# Swapping residues in a nanobody against a DUF1508 protein

The target is a DUF1508 domain-containing protein from Streptomycetaceae.

Target sequence: MTSKRKHWRDDLGSPATIALFRTPDRWRYALYFSEPRGAADGYLARPGAEGEPGEAQTAAHAKAEEIAGQSLTISWQASEEPGWWTGAITTGTSEPTPIPAAG

Starting nanobody, numbered sequentially along the chain: QVQLVESGGGLVQPGGSLRLSCAASGSTSGIFIMGWYRQAPGEQRESVASMFNTGITLYADSVKGRFTISRDNAKNTVALQMNSLKPEDTAVYYCHADKPTYDGIAYYWGQGTQVTVSS

A model of the two together, with the target as the first chain:
Amino acid sequence: MTSKRKHWRDDLGSPATIALFRTPDRWRYALYFSEPRGAADGYLARPGAEGEPGEAQTAAHAKAEEIAGQSLTISWQASEEPGWWTGAITTGTSEPTPIPAAG
Amino acid sequence: QVQLVESGGGLVQPGGSLRLSCAASGSTSGIFIMGWYRQAPGEQRESVASMFNTGITLYADSVKGRFTISRDNAKNTVALQMNSLKPEDTAVYYCHADKPTYDGIAYYWGQGTQVTVSS
Repeated sequence: MTSKRKHWRDDLGSPATIALFRTPDRWRYALYFSEPRGAADGYLARPGAEGEPGEAQTAAHAKAEEIAGQSLTISWQASEEPGWWTGAITTGTSEPTPIPAAG
Repeated sequence: QVQLVESGGGLVQPGGSLRLSCAASGSTSGIFIMGWYRQAPGEQRESVASMFNTGITLYADSVKGRFTISRDNAKNTVALQMNSLKPEDTAVYYCHADKPTYDGIAYYWGQGTQVTVSS
């Protein structure tokens, strides 16, 4: 791992997971990092509390990429608690074609 | 409003094993992470192992392959199986939990349990 990582904020670790949950006023996120352990949390500017989970997920994804300074892939799962979502994060995924283009 | 109680610490010879357990009680709904930190005298507290509510686990490099974090029969209990213990694993081990809330992330800590690996 000698390539420059996309850590434009050198004091942050690698993004690992993100909590996303509805509150009475707005959706809130908590983005967790590993190595070193850390977290960044806040409210999403949009959608409002009555917004659809998919809209909140899209916004949380964009916020996570902004904070981490790199492209992320996030696999969302609903928690058993209503209004809670958890995203598993993978980093630096450029997706080479699974079958190399013959051309 | 979350109470964490550790158990299972003790004195063990190098190469030995211990199993720590941590039970959470109180307002436990919404706990997102449970896990273990440790602190040796004169050192800063460091993360050892963590489990997210999805089952994702994180380990410090120094313990990978030797320590295993797991849930122990209840959703509000985590355990740390520590194998192939070394003198450098000697520390007070603290259970911790993170609970995202409307006002930020609440962090909870247990009182700690001593692990001593010594001849």

Every structure and binding effect here comes from computational prediction, and none is measured.

## 1. p.Tyr59Phe

Checked in silico, p.Tyr59Phe looks like a wash. Binder Tyr59, in CDR2, only grazes target Glu35, and phenylalanine does the same. The swap removes a hydroxyl that apparently contributes little here, and the starting design remains the parent sequence.

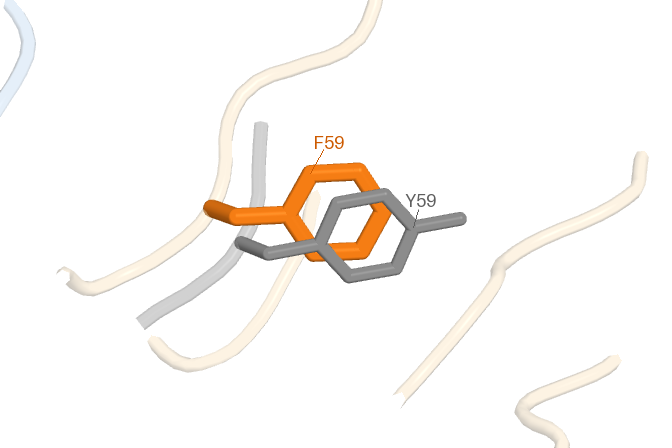
Close-up of p.Tyr59Phe, with no target residue near enough to draw; in close-ups the old side chain is gray, the new one orange and target residues blue. In every panel, a dashed line is a polar contact in that particular model; the description keeps to bonds found in a majority of the models.

## 2. p.His96Tyr/p.Gly104Trp

Compared with the parent sequence, p.His96Tyr/p.Gly104Trp produces looser predicted binding. Both CDR3 positions start with marginal contacts, His96 with target Arg37 and Gly104 with target Arg28 and Asp41. The candidate cannot be placed reliably on the target. Added bulk may disturb the loop, but the two swaps' effects cannot be separated, and neither is kept.

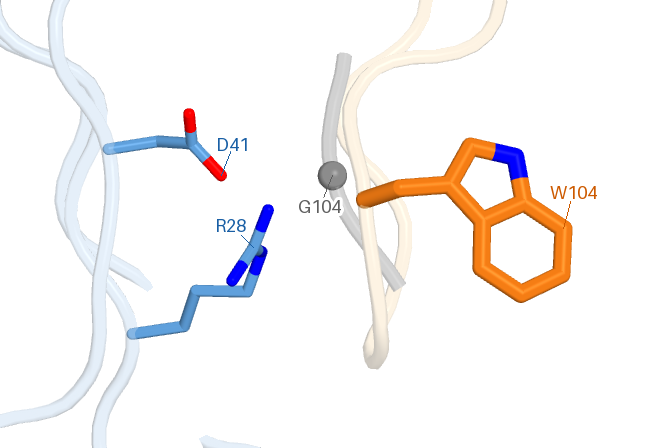
Close-up of p.Gly104Trp with target Arg28 and Asp41.

## 3. p.Pro100Gly

The binder with p.Pro100Gly should bind far less avidly than the parent sequence, according to the prediction. CDR3 Pro100 nestles against target Phe21, Ala30, Tyr32 and Trp84, a largely aromatic patch on the strands. With glycine, no trustworthy binding pose emerges. Proline offers both a nonpolar ring and a constrained backbone, and giving up both plausibly explains the drop.

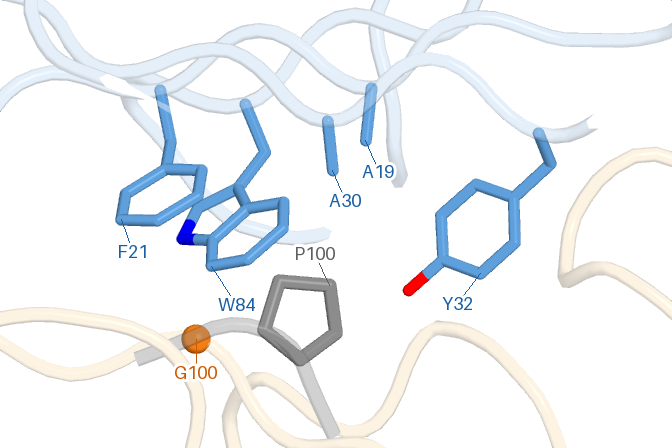
Close-up of p.Pro100Gly with target Ala19, Phe21, Ala30, Tyr32 and Trp84.

## 4. p.Ile105Asn

For p.Ile105Asn versus the parent sequence, the prediction is much weaker binding. CDR3 Ile105 rests against target Ala30, Tyr32 and Asp41, right beside the patch under binder Pro100. Asparagine is polar and differently shaped, so it probably cannot reproduce that fit. The modelled placement becomes uncertain, and Ile105 stays.

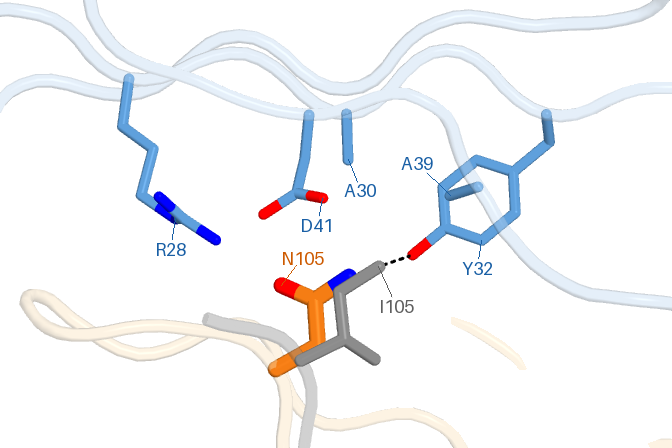
Close-up of p.Ile105Asn with target Arg28, Ala30, Tyr32, Ala39 and Asp41.

## 5. p.Pro100Met

With the parent sequence as the baseline, p.Pro100Met sharply lowers predicted affinity. Methionine is nonpolar, yet the candidate finds no dependable replacement for proline's seat on target Phe21, Ala30, Tyr32 and Trp84. Hydrophobicity alone seems insufficient, since a long, flexible chain supplies neither the ring's compact shape nor its rigidity.

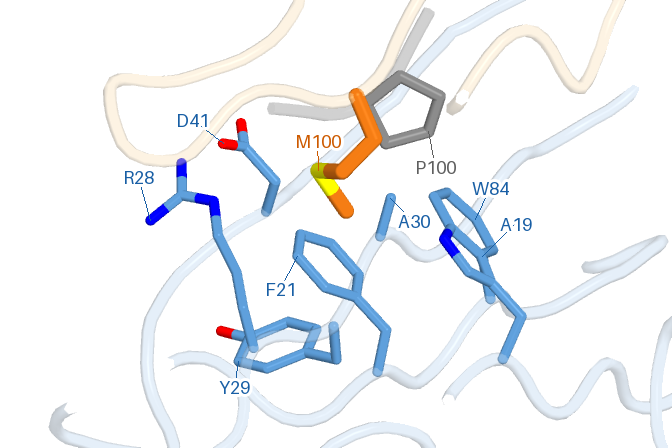
Close-up of p.Pro100Met with surrounding target residues, including Phe21, Ala30 and Trp84.

## 6. p.Pro100Ala

The swap p.Pro100Ala may render the binder less potent at binding than the parent sequence, with a clear predicted loss. Alanine still reaches target Phe21 and Trp84 but lets go of Ala30 and Tyr32.

Other contacts shift too. Binder Thr101 loses its backbone hydrogen bond to target Arg28, binder Tyr102 leaves target Phe21, and binder Phe32 leaves target Thr86. Binder Tyr37 now meets target Arg37 and binder Asp98 hydrogen-bonds to target Tyr32, but these gains do not compensate. Alanine costs less than glycine or methionine, perhaps because it partly mimics proline's compact bulk. Pro100 stays.

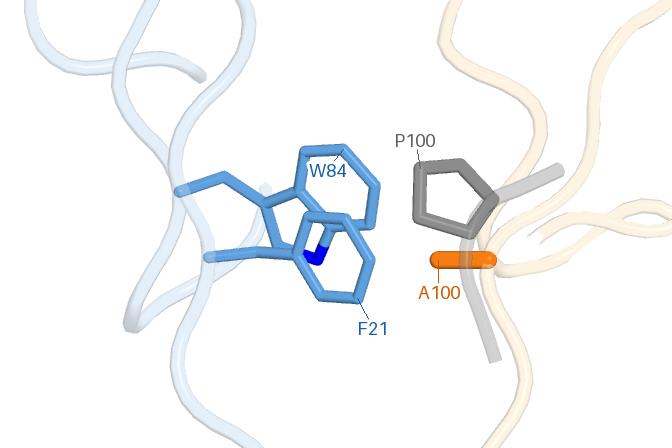
Close-up of p.Pro100Ala with target Phe21 and Trp84, the old binder laid onto the new pose.

## 7. p.Ile105Val

Checked in silico, p.Ile105Val looks like a major binder downgrade. Valine is nonpolar and beta-branched like isoleucine, just one carbon shorter, yet the complex is no longer predicted with confidence. Taken with the asparagine result, this suggests that target Ala30, Tyr32 and Asp41 call for isoleucine's particular reach and shape. The parent sequence is still the starting design.

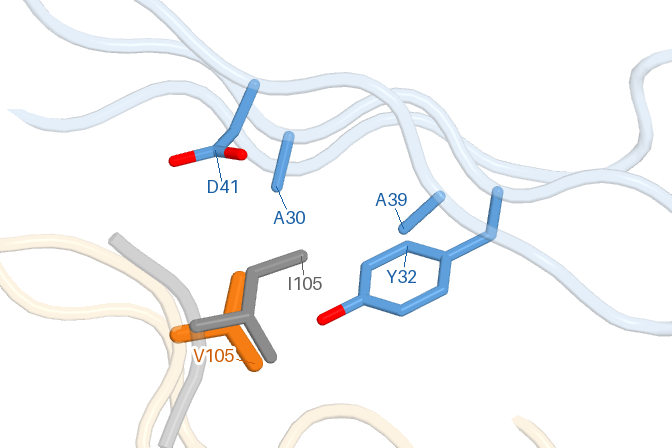
Close-up of p.Ile105Val with target Ala30, Tyr32, Ala39 and Asp41.

## 8. p.Thr54Glu

Compared with the parent sequence, p.Thr54Glu produces tighter predicted binding. CDR2 Thr54 lies against target Thr86. Glutamate keeps that contact, extends to target Gln77 and hydrogen-bonds to target Ser79 in a loop. A longer side chain with a hydrogen-bond-accepting tip seems well suited to these polar neighbors. This candidate becomes the parent sequence.

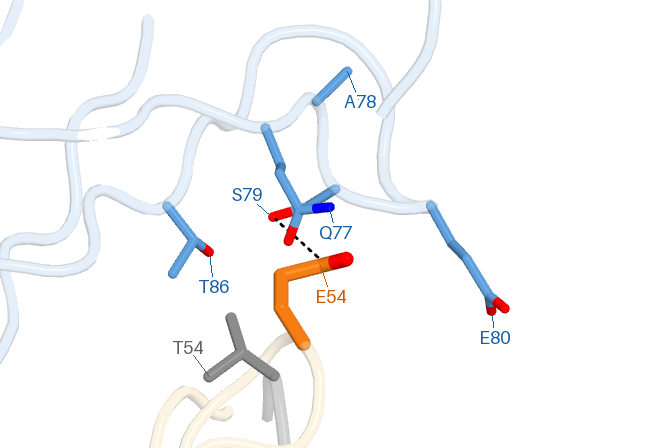
Close-up of p.Thr54Glu with target Gln77, Ala78, Ser79, Glu80 and Thr86.

## 9. p.Ser50Pro

The binder with p.Ser50Pro is expected to bind less avidly than the parent sequence. CDR2 Ser50 hydrogen-bonds to Arg37 on a target loop. Proline still touches that arginine but has no hydroxyl to accept the bond, and its ring may also strain the binder's backbone. Ser50 is retained.

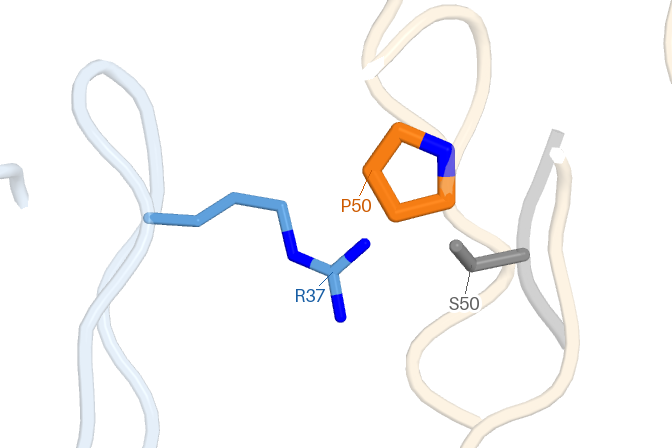
Close-up of p.Ser50Pro with target Arg37.

## 10. p.Phe52His

For p.Phe52His versus the parent sequence, the prediction is stronger binding. CDR2 Phe52 leans on target Thr17 and Tyr32. Histidine gives up the tyrosine but stays against Thr17 and adds a hydrogen bond to it. A flat ring carrying nitrogens can offer threonine both packing and a polar partner, which likely outweighs the lost contact. His52 joins Glu54 in the parent sequence.

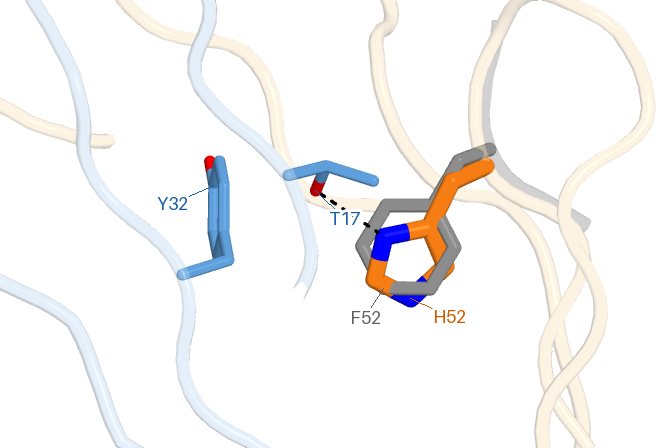
Close-up of p.Phe52His with target Thr17 and Tyr32.

## 11. p.Ile56Tyr

With the parent sequence as the baseline, p.Ile56Tyr lowers predicted affinity. CDR2 Ile56 sits against Thr17 and Ala88 on the target's strands, whereas tyrosine makes no consistent contact with the target. Those small side chains seem to suit a compact aliphatic partner better than a long aromatic one, so Ile56 stays.

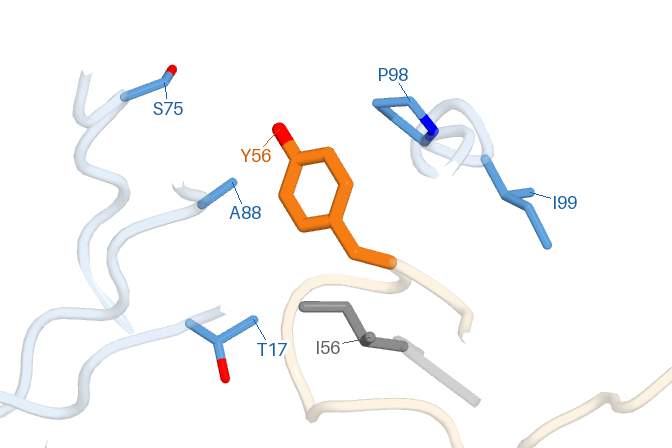
Close-up of p.Ile56Tyr with nearby target residues, including Thr17 and Ala88.

## 12. p.Gly30Phe/p.Ile56Asp

The pair p.Gly30Phe/p.Ile56Asp may render the binder far less potent at binding than the parent sequence, going by the prediction. CDR1 Gly30 only brushes target Glu81 and Trp84, while Ile56 covers target Thr17 and Ala88. The candidate has no convincing docked arrangement. A charge in place of nonpolar packing could be costly, as could a ring in place of glycine. Neither can be blamed alone, and both are dropped.

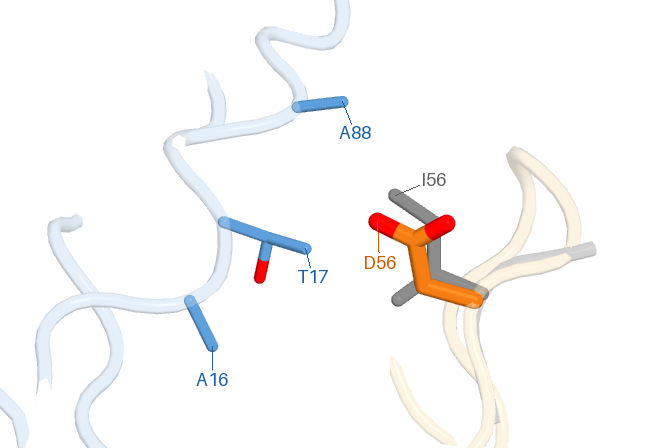
Close-up of p.Ile56Asp with target Ala16, Thr17 and Ala88, the variant laid onto the earlier design's pose.

## 13. p.Ser29Asp/p.Gly30Tyr

Checked in silico, p.Ser29Asp/p.Gly30Tyr looks like a major binder downgrade. In CDR1, Ser29's hydrogen bond to target Glu81 disappears, and aspartate finds no steady partner. Tyr30 presses against target Glu81 and Trp84, which glycine only skims.

Elsewhere, binder Ser47 gains contact with target Arg37, and binder Asp61 gains a backbone hydrogen bond to target Glu35. However, binder Phe32 loses target Thr17 and binder Asn53 loses target Thr86, so the new contacts may come at the price of a shifted fit. Both candidates with an aromatic at binder position 30 fare badly, though neither isolates it. The parent sequence is unchanged.

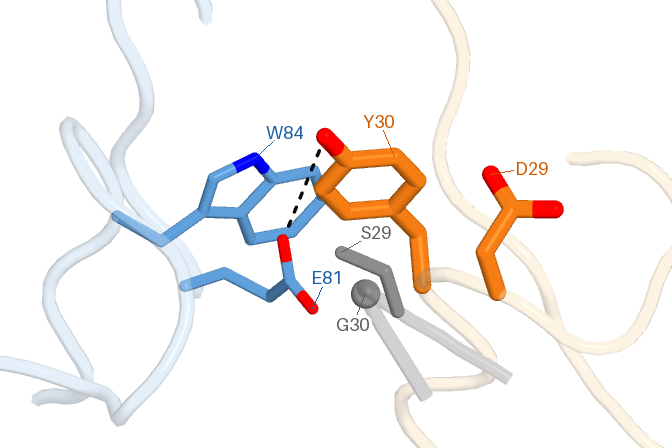
Close-up of p.Ser29Asp/p.Gly30Tyr with target Glu81 and Trp84.

## 14. p.Gly104Met

Compared with the parent sequence, p.Gly104Met produces about equivalent predicted binding. Like glycine, methionine at this CDR3 position only skirts target Arg28 and Asp41. Binder Asn53 gains hydrogen bonds to target Ser79 and Thr86, without an evident payoff. Position 104 apparently has room for a flexible side chain but gains little from it, and Gly104 stays.

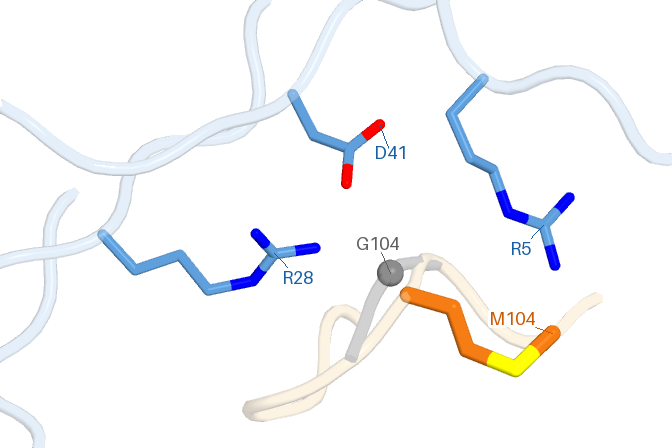
Close-up of p.Gly104Met with target Arg5, Arg28 and Asp41.

## 15. p.Pro100Trp

The binder with p.Pro100Trp is predicted to bind far less avidly than the parent sequence. An indole might seem a natural partner for target Phe21, Tyr32 and Trp84, but no reliable pose is found. It is probably too large for the space proline fills. Smaller and larger replacements alike fall short, which points to a need for close shape matching, and Pro100 is kept.

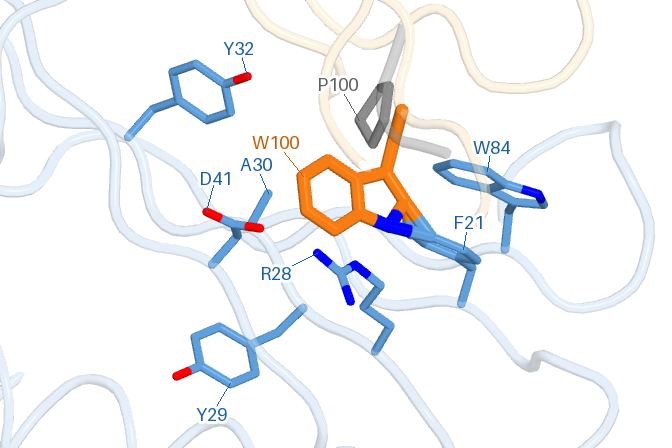
Close-up of p.Pro100Trp with surrounding target residues, including Phe21, Ala30, Tyr32 and Trp84.

## 16. p.Ser29Asp/p.Leu58Val

For p.Ser29Asp/p.Leu58Val versus the parent sequence, the prediction is stronger binding. Asp29 again gives up serine's hydrogen bond to target Glu81 and has no lasting contact. In CDR2, Leu58 lies against target Ala16 and Ser34, which the shorter valine hardly reaches. Binder Asn53 gains a hydrogen bond to target Thr86.

These contacts do not readily explain the gain: both swapped positions lose contact, and the Asn53 bond also appears with p.Gly104Met to no benefit. Neither swap can take the credit alone, though Asp29 evidently need not doom a candidate. Both enter the parent sequence.

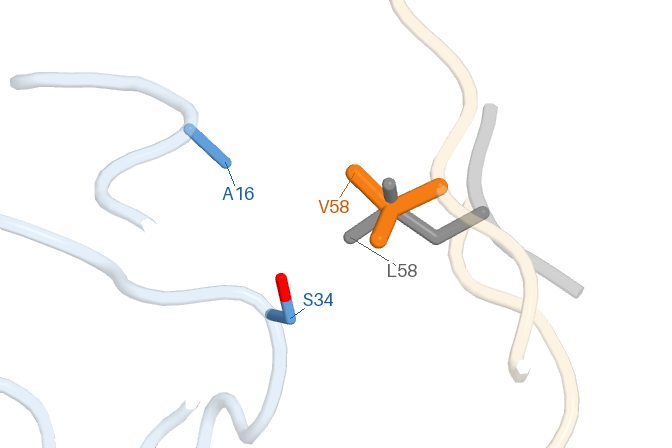
Close-up of p.Leu58Val with target Ala16 and Ser34.

## 17. p.His52Phe

With the parent sequence as the baseline, p.His52Phe greatly lowers predicted affinity. Restoring phenylalanine in CDR2 recovers contact with target Tyr32 but removes the hydrogen bond to target Thr17. Binder Asn53 also loses its bond to target Thr86, while binder Glu54 regains one to target Ser79. Histidine comes out ahead in both backgrounds, supporting the idea that its polar ring suits Thr17. His52 stays.

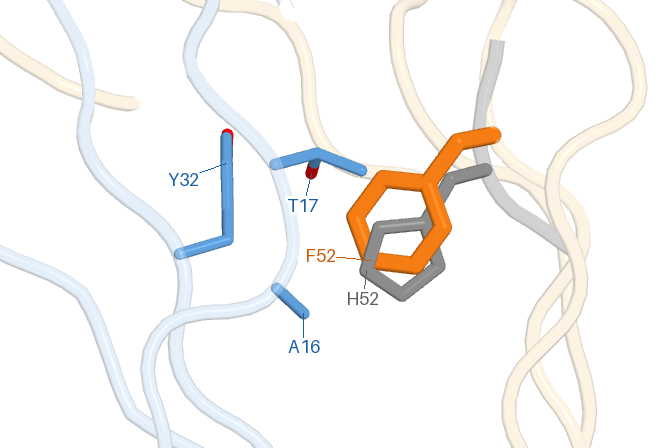
Close-up of p.His52Phe with target Ala16, Thr17 and Tyr32.

## 18. p.Phe32Val

The swap p.Phe32Val may render the binder much less potent at binding than the parent sequence, with a large predicted loss. Binder Phe32, in CDR1, spans target Thr17, Ile18, Ala19, Tyr32 and Thr86. Valine keeps only the tyrosine and picks up target Trp84. Binder Asp29 also moves against target Glu81, bringing like charges together. Lost coverage of the strands and that repulsion probably both contribute, and Phe32 is retained.

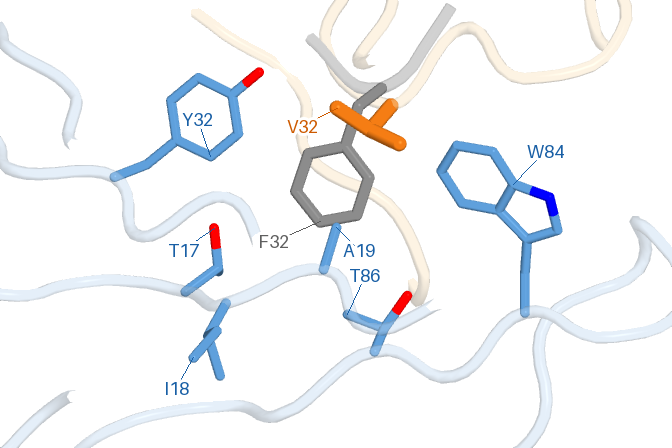
Close-up of p.Phe32Val with target Thr17, Ile18, Ala19, Tyr32, Trp84 and Thr86.

## The resulting design

The best design overall is candidate 16, carrying p.Ser29Asp/p.Phe52His/p.Thr54Glu/p.Leu58Val. It is predicted to bind far better than the starting nanobody, with a confidently modelled interface.

Final sequence: QVQLVESGGGLVQPGGSLRLSCAASGSTDGIFIMGWYRQAPGEQRESVASMHNEGITVYADSVKGRFTISRDNAKNTVALQMNSLKPEDTAVYYCHADKPTYDGIAYYWGQGTQVTVSS

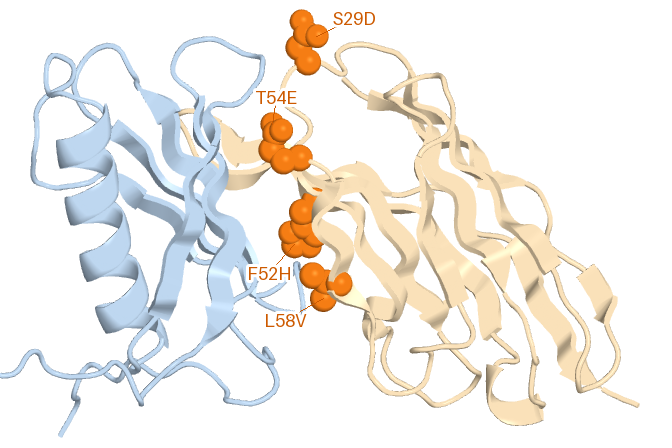
The whole final complex, with the target pale blue, the binder pale orange and side chains that differ from the start as orange spheres.

## What this target wants

The predictions favor closely fitted nonpolar side chains on the target's strands. Binder Pro100 suits target Phe21, Ala30 and Trp84, binder Ile105 suits target Ala30, Tyr32 and Asp41, and binder Phe32 supplies a broad ring across target Thr17, Ala19, Tyr32 and Thr86. Compact, aliphatic binder Ile56 is preferred over target Thr17 and Ala88.

Around this core, they favor polar CDR2 residues: a hydrogen-bonding ring at His52 for target Thr17, a long glutamate at 54 along target Gln77 and Thr86, and serine over proline at 50. Glu54's bond to target Ser79 is absent from the final model, so it may be dispensable. Binder Asp29 and Val58 are supported only as a pair.

Other modelled contacts are untested by swaps. Binder Thr101 and Tyr102 make backbone hydrogen bonds to target Arg28 and Tyr43 respectively, binder Asn53 bonds to target Thr86, and binder framework Lys75 forms a salt bridge with target Glu80.

The predictions argue against replacing binder Pro100 or Ile105, even conservatively, and against shrinking Phe32 or enlarging Ile56 to an aromatic. More tentatively, they discourage rings at binder position 30 and acidic side chains pressed against target Glu81.